# A minibinder against phosphoribosylanthranilate isomerase

The target is N-(5'-phosphoribosyl)anthranilate isomerase from Bacillota, an enzyme of tryptophan biosynthesis. The site spans helices and neighboring loops, mixing charged side chains with exposed nonpolar surface. Every structure and effect described here is a prediction, and none rests on a binding measurement.

Target sequence: MRVKLCGLKRAGEVRLAAELGAWACGFVFHPPSPRHLSVREAASLSREAEGLVRVGVFARQEVEAILWIADRVGLDAVQLHRPWRPEEVTRLQRAGLQVIGLVRPGAVPGGDPWCQGPRPDLWLVEPEAGGMGGTGVARDWAALAARMVGTAFPRPMLLAGGLTPENVTAAAEALEPEGVDVSSGIEKAPGLKDPGRMRAFMERVAEIDAQRAGRAGGG

Starting binder, 68 residues: SFYEIFSALDDAEADVLEAFLINVDRAKDEGEEGIKKLEAFMERLKNSDDPSQRRLYRIFKAYIEENL

The predicted pose of the binder on its target:
């Protein structure tokens, strides 16, 4: 299973992500975010990202700005963390970038518009967290999956939204994603990664992978 | 295309471009305060004694009109 460690701001965090065998690292370009990087900062970190897919996360930028930032930083992929149009996907892919497109499966009934037209290379599935009960209890991934009966998740899926070392196993069992994306769940403070939580998250994913391989091999 | 224009800018102009893009993002997120900051930024370029900055004003104005 692919693991993206997102919101990295320090060379040591990028090097640890590579050492732990993550698939990708995320660089955030959103000034209100505590994880925001300037273009110069991101370009410096990009050079430390040997063996990682370098993903830029964009919340507001138009395609022209995204292309410019991607070129100056040396990004391999772009994550459109906002509503996006198929034309944007086509332009980014033609520039040689992998595209990760945000999808928020909601209560809106009807068709599956993300299955029609130009497709991103990966779908970031971030279920709506708002309006859940007021207990503060960890998200019930099995209940979420059951409520989505009859709704196909787009594939390949990168599951995101509130993942932690403590909940990633349950989330992966319920939704069976091709990958997982984590940011705040591996932090000790906003914009500051905890090396122990980074290791713990990667260990949980390795355990999930070993369990899946045992089931497939055992038949 | 704006990407081609942006890519041709020198390092000093690219720094101004990044500052511009930050102000565009703020205008999308911070309501009237963000819009006022973007307008103030644009006014400084428009009235600059530096012909390069006046050229950037025209480029950035076209970008705003097309994307905002």

On the target, one helix presents Glu64, Ala65, Leu67, Trp68 and Arg72, another presents Val39 and Arg40, and loops supply Pro31, Arg60 and Glu62. The binder lays helix 2 across this surface, with helices 1 and 4 adding contacts. Each candidate carries binder mutations and is compared with the parent sequence, the best design up to that point.

## Helix 4 and the middle of helix 2

The first candidate is Y63H/N67Y. In binder helix 4, Tyr63 only grazes target Glu62, Glu64 and Ala65, while Asn67 rests against Glu62. Predicted binding is reduced. Neither new side chain keeps a steady contact, and although new contacts form around binder residues 9 to 14, Phe6 leaves target Trp68 and Lys28 leaves target Arg60. Changes so far from the mutations suggest that the binder sits a little differently.

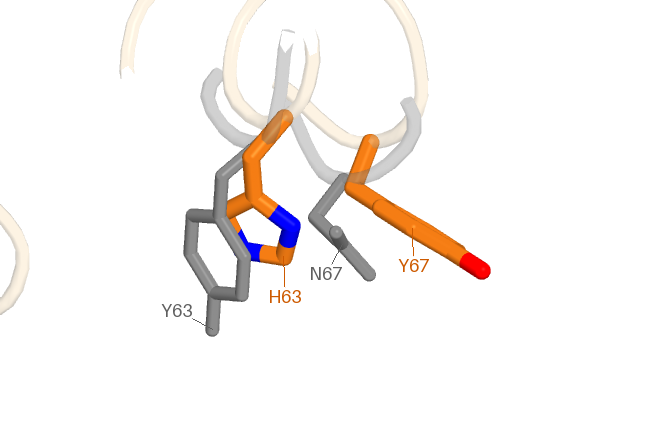
Y63H/N67Y with the old binder overlaid on the new pose, old side chains gray and new ones orange; target residues, blue in these close-ups, are too distant to appear here. Dashes in these pictures mark polar contacts in a single prediction; the text follows the consensus of the predictions, so the two can differ.

E18D/I22T shortens two side chains in helix 2. Binder Glu18 touches target Val39 and hydrogen-bonds to its backbone, and Ile22 lies against target Pro31. Predicted affinity rises, and this becomes the parent sequence. Asp18 and Thr22 keep those contacts, while binder Ala14 now reaches target Trp68, and Asp25 and Arg26 reach target Pro31. Shorter side chains may let the helix settle closer, though neither mutation can be credited alone.

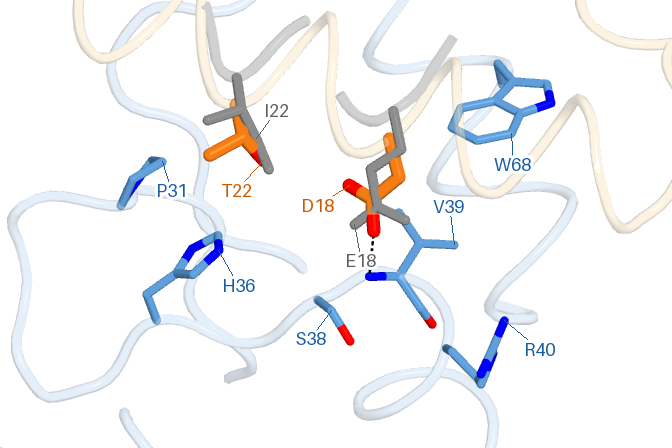
E18D/I22T with target Pro31, His36, Ser38, Val39, Arg40 and Trp68.

## The arginine contacts and the interface rim

In D11R/D25W, binder Asp11 starts out salt-bridged to target Arg72, while Asp25 hydrogen-bonds to target His30 and touches Pro31 and Arg60. Predicted binding is sharply reduced, and the binder has no reliable placement. Arginine at 11 would face another positive charge, and tryptophan at 25 may be too bulky for the target loops. Either could suffice.

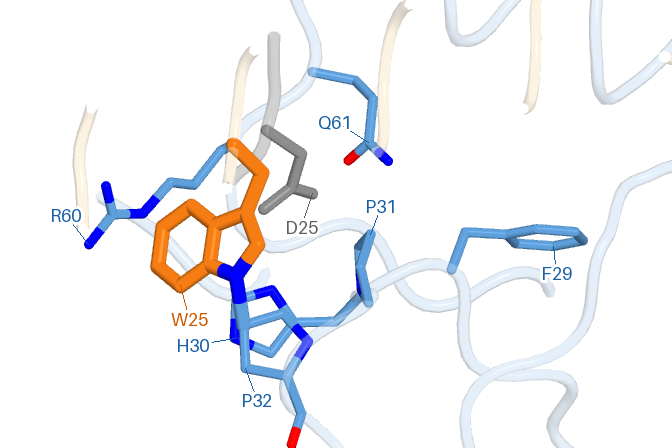
D25W among target Phe29, His30, Pro31, Pro32, Arg60 and Gln61.

L9V/N67Y pairs a mutation at binder Leu9, a loop residue with no steady target contact, with one at Asn67, which touches target Glu62. Predicted affinity falls steeply, leaving no trustworthy pose. The contacts do not explain this, although Leu9 might help shape the turn between helices 1 and 2.

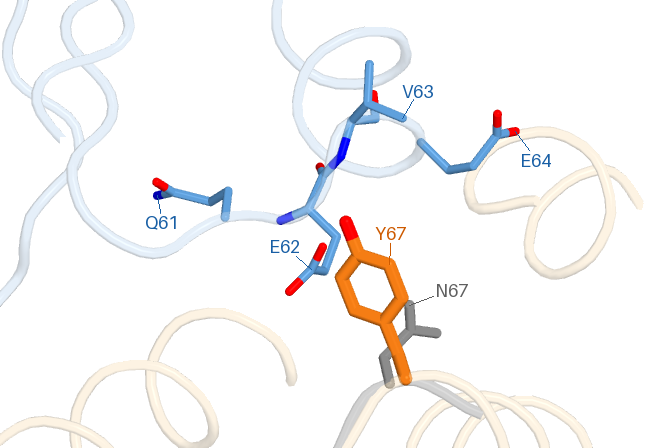
N67Y overlaid on the earlier design's pose, with target Gln61, Glu62, Val63 and Glu64.

A8N/N67Y combines the same mutation beside target Glu62 with one at binder Ala8, a helix 1 residue that has no steady target contact. Predicted binding is improved, and both mutations pass into the parent sequence. Tyr67 lies against target Glu62, as asparagine did, and Asn8 stays out of contact, so the gain has no evident source at the interface. N67Y has now accompanied both losses and a gain, which shows how much the partner mutation can matter.

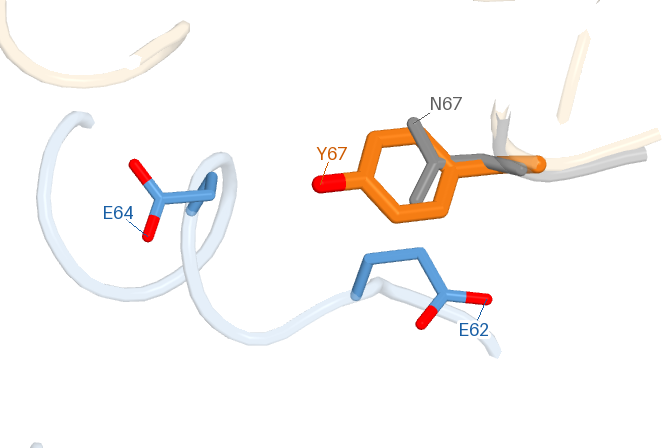
N67Y next to target Glu62 and Glu64.

Next comes L9K/D15N. Binder Leu9 just brushes target Arg72, and Asp15 forms a salt bridge with target Arg40. There is a large fall in predicted affinity, and no dependable pose emerges. Asparagine cannot supply the charge for that bridge, and lysine adds positive charge near an arginine. As with L9V, disturbing the binder's loop may also contribute.

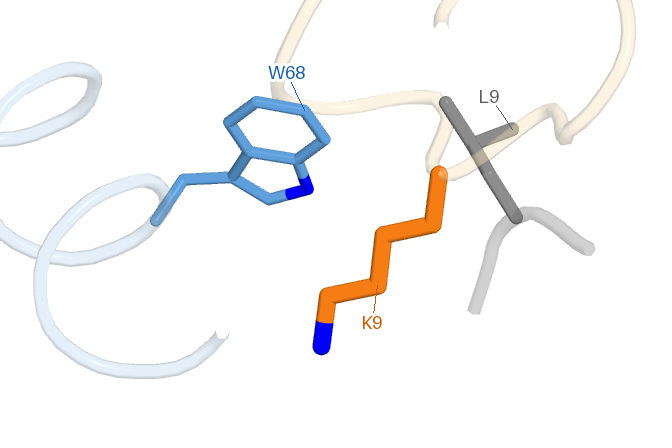
L9K near target Trp68.

## The patch around target Trp68

Y3E/L17P alters two binder residues that touch target Trp68. Tyr3 also lies against target Leu67 and makes a backbone hydrogen bond to Glu64. Predicted binding is greatly reduced, with the complex no longer modelled convincingly. Glutamate puts a charge on a nonpolar patch flanked by acids, and proline probably disrupts helix 2.

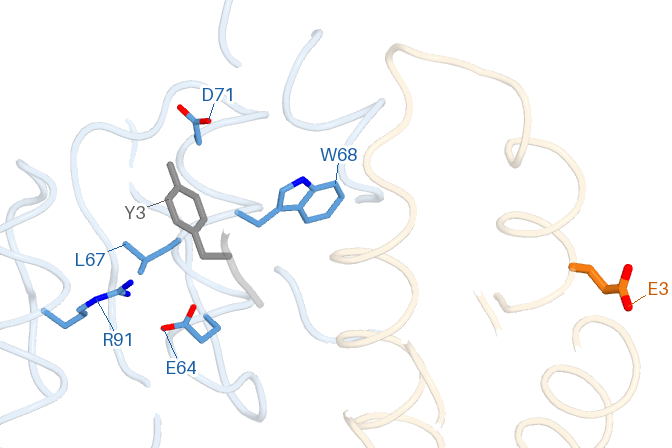
Y3E overlaid on the earlier design's pose, with target Glu64, Leu67, Trp68, Asp71 and Arg91.

Y3H/D18Y changes the same tyrosine along with binder Asp18, which touches target Val39 and bonds to its backbone. Predicted affinity falls a long way. The pose shifts, His3 only skims the target helix, and binder Phe6 loses target Trp68. Tyr18 touches target Phe29, His36, Ser38, Val39 and Ile69 but lacks the hydrogen bond. The large ring may displace the binder, so its broader contact need not mean a better fit.

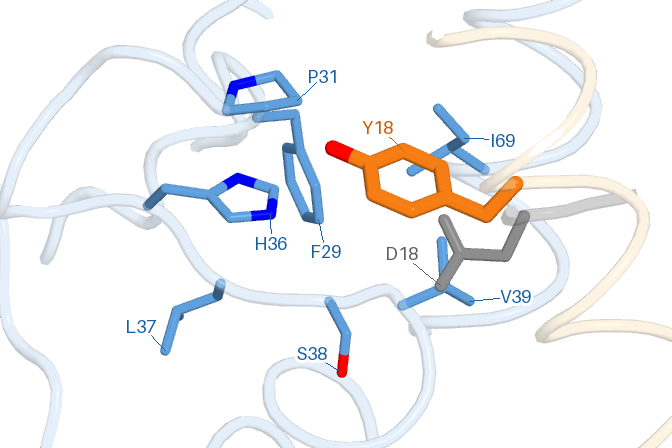
D18Y with target Phe29, Pro31, His36, Leu37, Ser38, Val39 and Ile69.

Y3A/D29I takes the ring off binder Tyr3, over target Leu67 and Trp68, and replaces Asp29, which touches target Pro32 and salt-bridges to Arg60. Again predicted binding is strongly reduced. Of the tyrosine's partners, Ala3 retains only Leu67. Ile29 still touches Pro32 and Arg60 but cannot pair charges, and binder Asp25 and Lys28 stop packing against Arg60. Both ends of the interface appear to loosen.

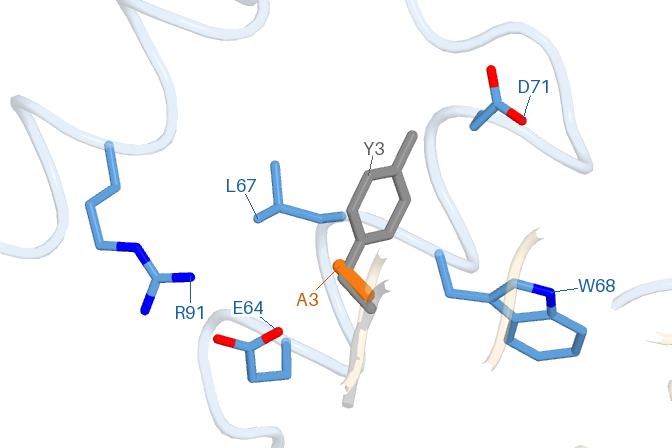
Y3A with target Glu64, Leu67, Trp68, Asp71 and Arg91.

## Helix 2 along target Pro31 and Arg60

D25H/D29E changes both binder aspartates beside target Arg60: Asp25 also touches target Pro31, and Asp29 makes the salt bridge. Predicted affinity falls heavily, and no credible pose is found. Since glutamate keeps the charge, its extra length may be at fault, or a ring at 25 may fit poorly, as suspected for tryptophan.

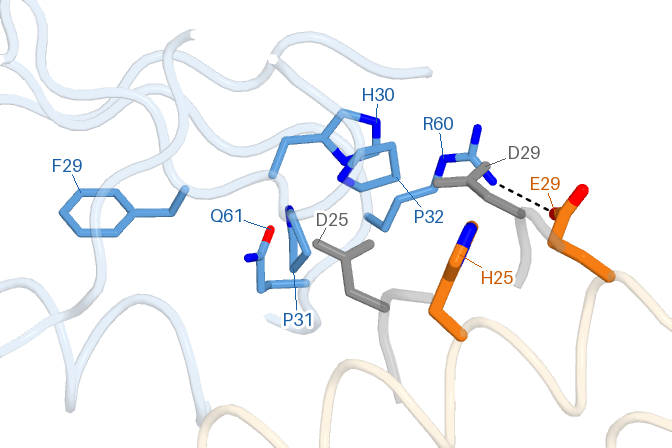
D25H/D29E with target Phe29, His30, Pro31, Pro32, Arg60 and Gln61.

Y3L/D25E replaces binder Tyr3, on target Leu67 and Trp68, and lengthens Asp25, on target Pro31 and Arg60. Predicted binding is reduced. Leu3 preserves the packing and the backbone bond to target Glu64, and Glu25 additionally reaches target Gln61. However, binder Ser1 loses its hydrogen bond to Glu64, and Lys28 its salt bridge to target Glu62. Leucine seems a partial substitute for the ring, though the cost could lie with either mutation.

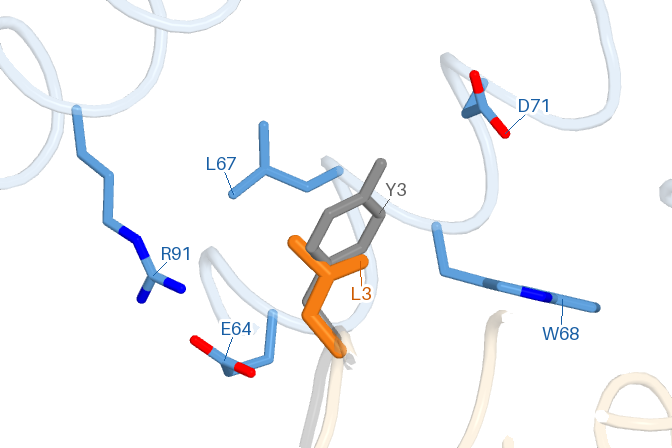
Y3L with target Glu64, Leu67, Trp68, Asp71 and Arg91.

L17I/D25I puts isoleucine in place of binder Leu17, against target Trp68, and Asp25, against target Pro31 and Arg60. Predicted affinity falls. Both isoleucines keep these partners, with Ile25 adding target Gln61. Binder Ser1 loses its bond to target Glu64, while Phe2, Leu9 and Asp11 gain contacts. This gives no clear cause, but branching near the backbone at 17 may suit the tryptophan less well.

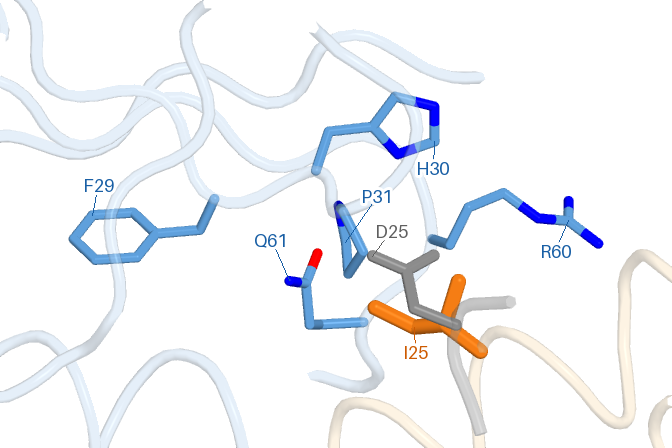
D25I with target Phe29, His30, Pro31, Arg60 and Gln61.

In T22L/Y67E, the outgoing binder residues are Thr22, on target Pro31, and Tyr67, on target Glu62. Predicted binding is much reduced, and the binder's position becomes uncertain. Glu67 would plausibly repel target Glu62, and leucine may be too long for the space beside Pro31.

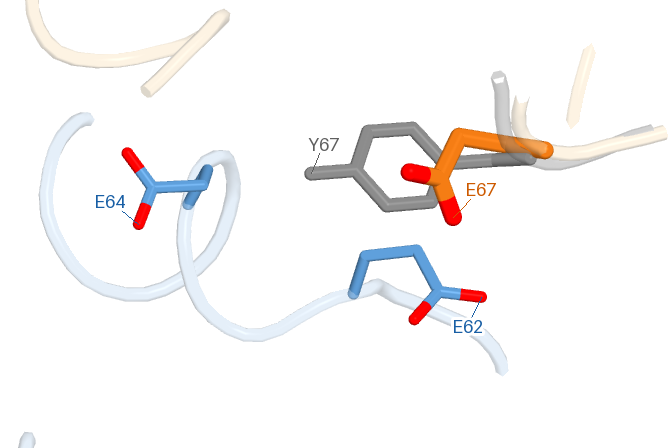
Y67E overlaid on the earlier design's pose, with target Glu62 and Glu64.

T22V/D25I changes two binder residues touching target Pro31, of which Asp25 also meets Arg60. Predicted affinity rises, making this the new parent sequence. Val22 stays on Pro31, and Ile25 covers target Pro31, Arg60 and Gln61. Valine is about threonine's size without the hydroxyl, so the pair probably offers a better nonpolar surface to the proline ring and the aliphatic part of the arginine. Binder Ser1 again loses its bond to target Glu64, which therefore looks dispensable. The contrast with L17I/D25I suggests that L17I was costly, T22V is helpful, or both.

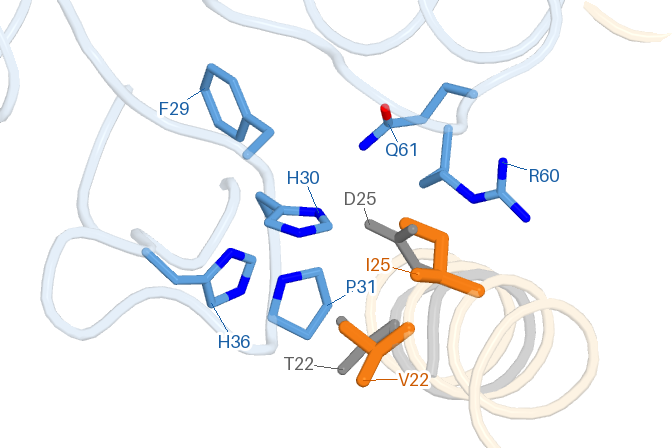
T22V/D25I with target Phe29, His30, Pro31, His36, Arg60 and Gln61.

## The binder's N terminus and the target helix

Y3G/Y63Q mutates binder Tyr3, now against target Leu67, Trp68 and Asp71 and backbone-bonded to Glu64, and Tyr63, which grazes target Glu62 and Ala65. Predicted binding is severely reduced. Neither replacement holds a steady contact. Binder Phe2 moves onto target Ala65 and Trp68 but loses its backbone bond to Glu64, and Phe6 comes off Trp68. Glycine removes the packing surface and may also fray helix 1.

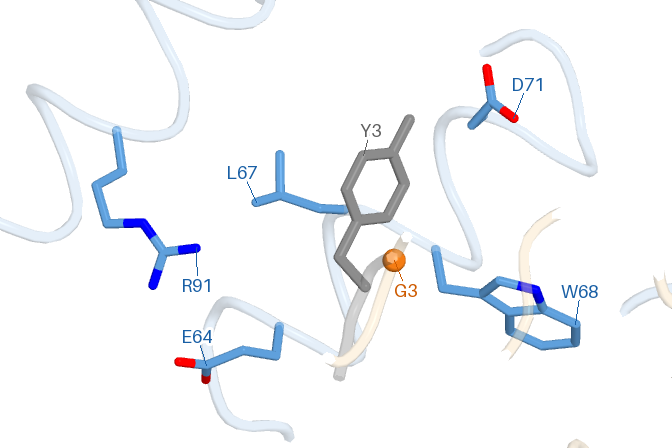
Y3G with target Glu64, Leu67, Trp68, Asp71 and Arg91.

S1A/L17Q changes binder Ser1, in marginal contact with target Glu64 and Arg91, and Leu17, on target Trp68. Predicted affinity falls sharply, without a well-defined pose. A polar amide against the tryptophan is the likelier cause, since the serine contributes so little contact, but the two are not separated.

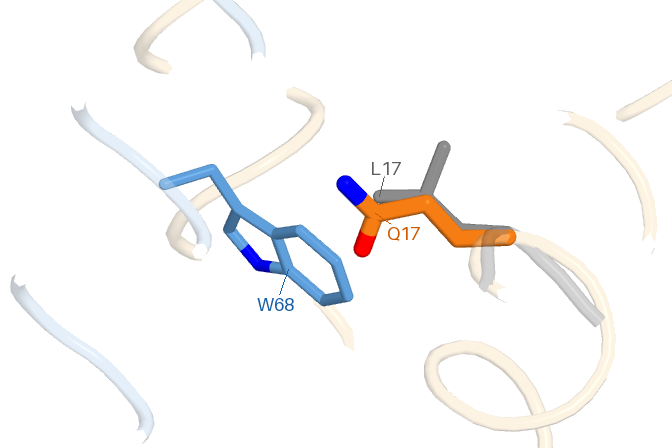
L17Q overlaid on the earlier design's pose, with target Trp68.

## The resulting complex

The best design is the T22V/D25I candidate, which differs from the start by A8N/E18D/I22V/D25I/N67Y. Its predicted binding is greatly improved over the starting binder's, and its interface is modelled with confidence.

Final binder: SFYEIFSNLDDAEADVLDAFLVNVIRAKDEGEEGIKKLEAFMERLKNSDDPSQRRLYRIFKAYIEEYL

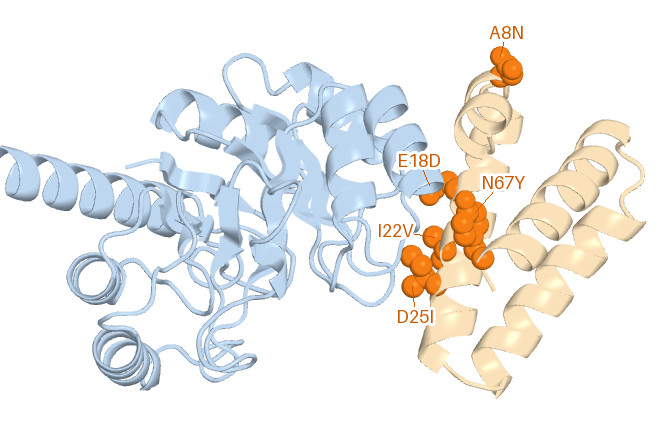
The whole final complex, with the target pale blue, the binder pale orange and side chains that differ from the start as orange spheres.

## What this target wants

The predictions favor a nonpolar cluster around target Trp68, built from binder Tyr3, Phe6, Ala14, Leu17 and Leu21, with the backbone of Phe2 and Tyr3 bonded to target Glu64. Tyrosine at 3 and leucine at 17 look best left alone, since every candidate replacing either has lower predicted affinity. Beside target Pro31, compact branched side chains are favored, namely valine at binder position 22 and isoleucine at 25, with a short aspartate at 18 bonding to the backbone of target Val39.

Around this core, the models favor complementary charges: binder Asp11, Asp15 and Asp29 for target Arg72, Arg40 and Arg60, and binder Lys28 for target Glu62, where Tyr67 also rests. They argue against removing or reversing those charges, placing an acid at binder position 67, putting rings at 18 or 25, or disturbing Leu9 and Tyr63 despite their slight contact. Because every candidate carries paired mutations, these preferences for single positions remain inferences.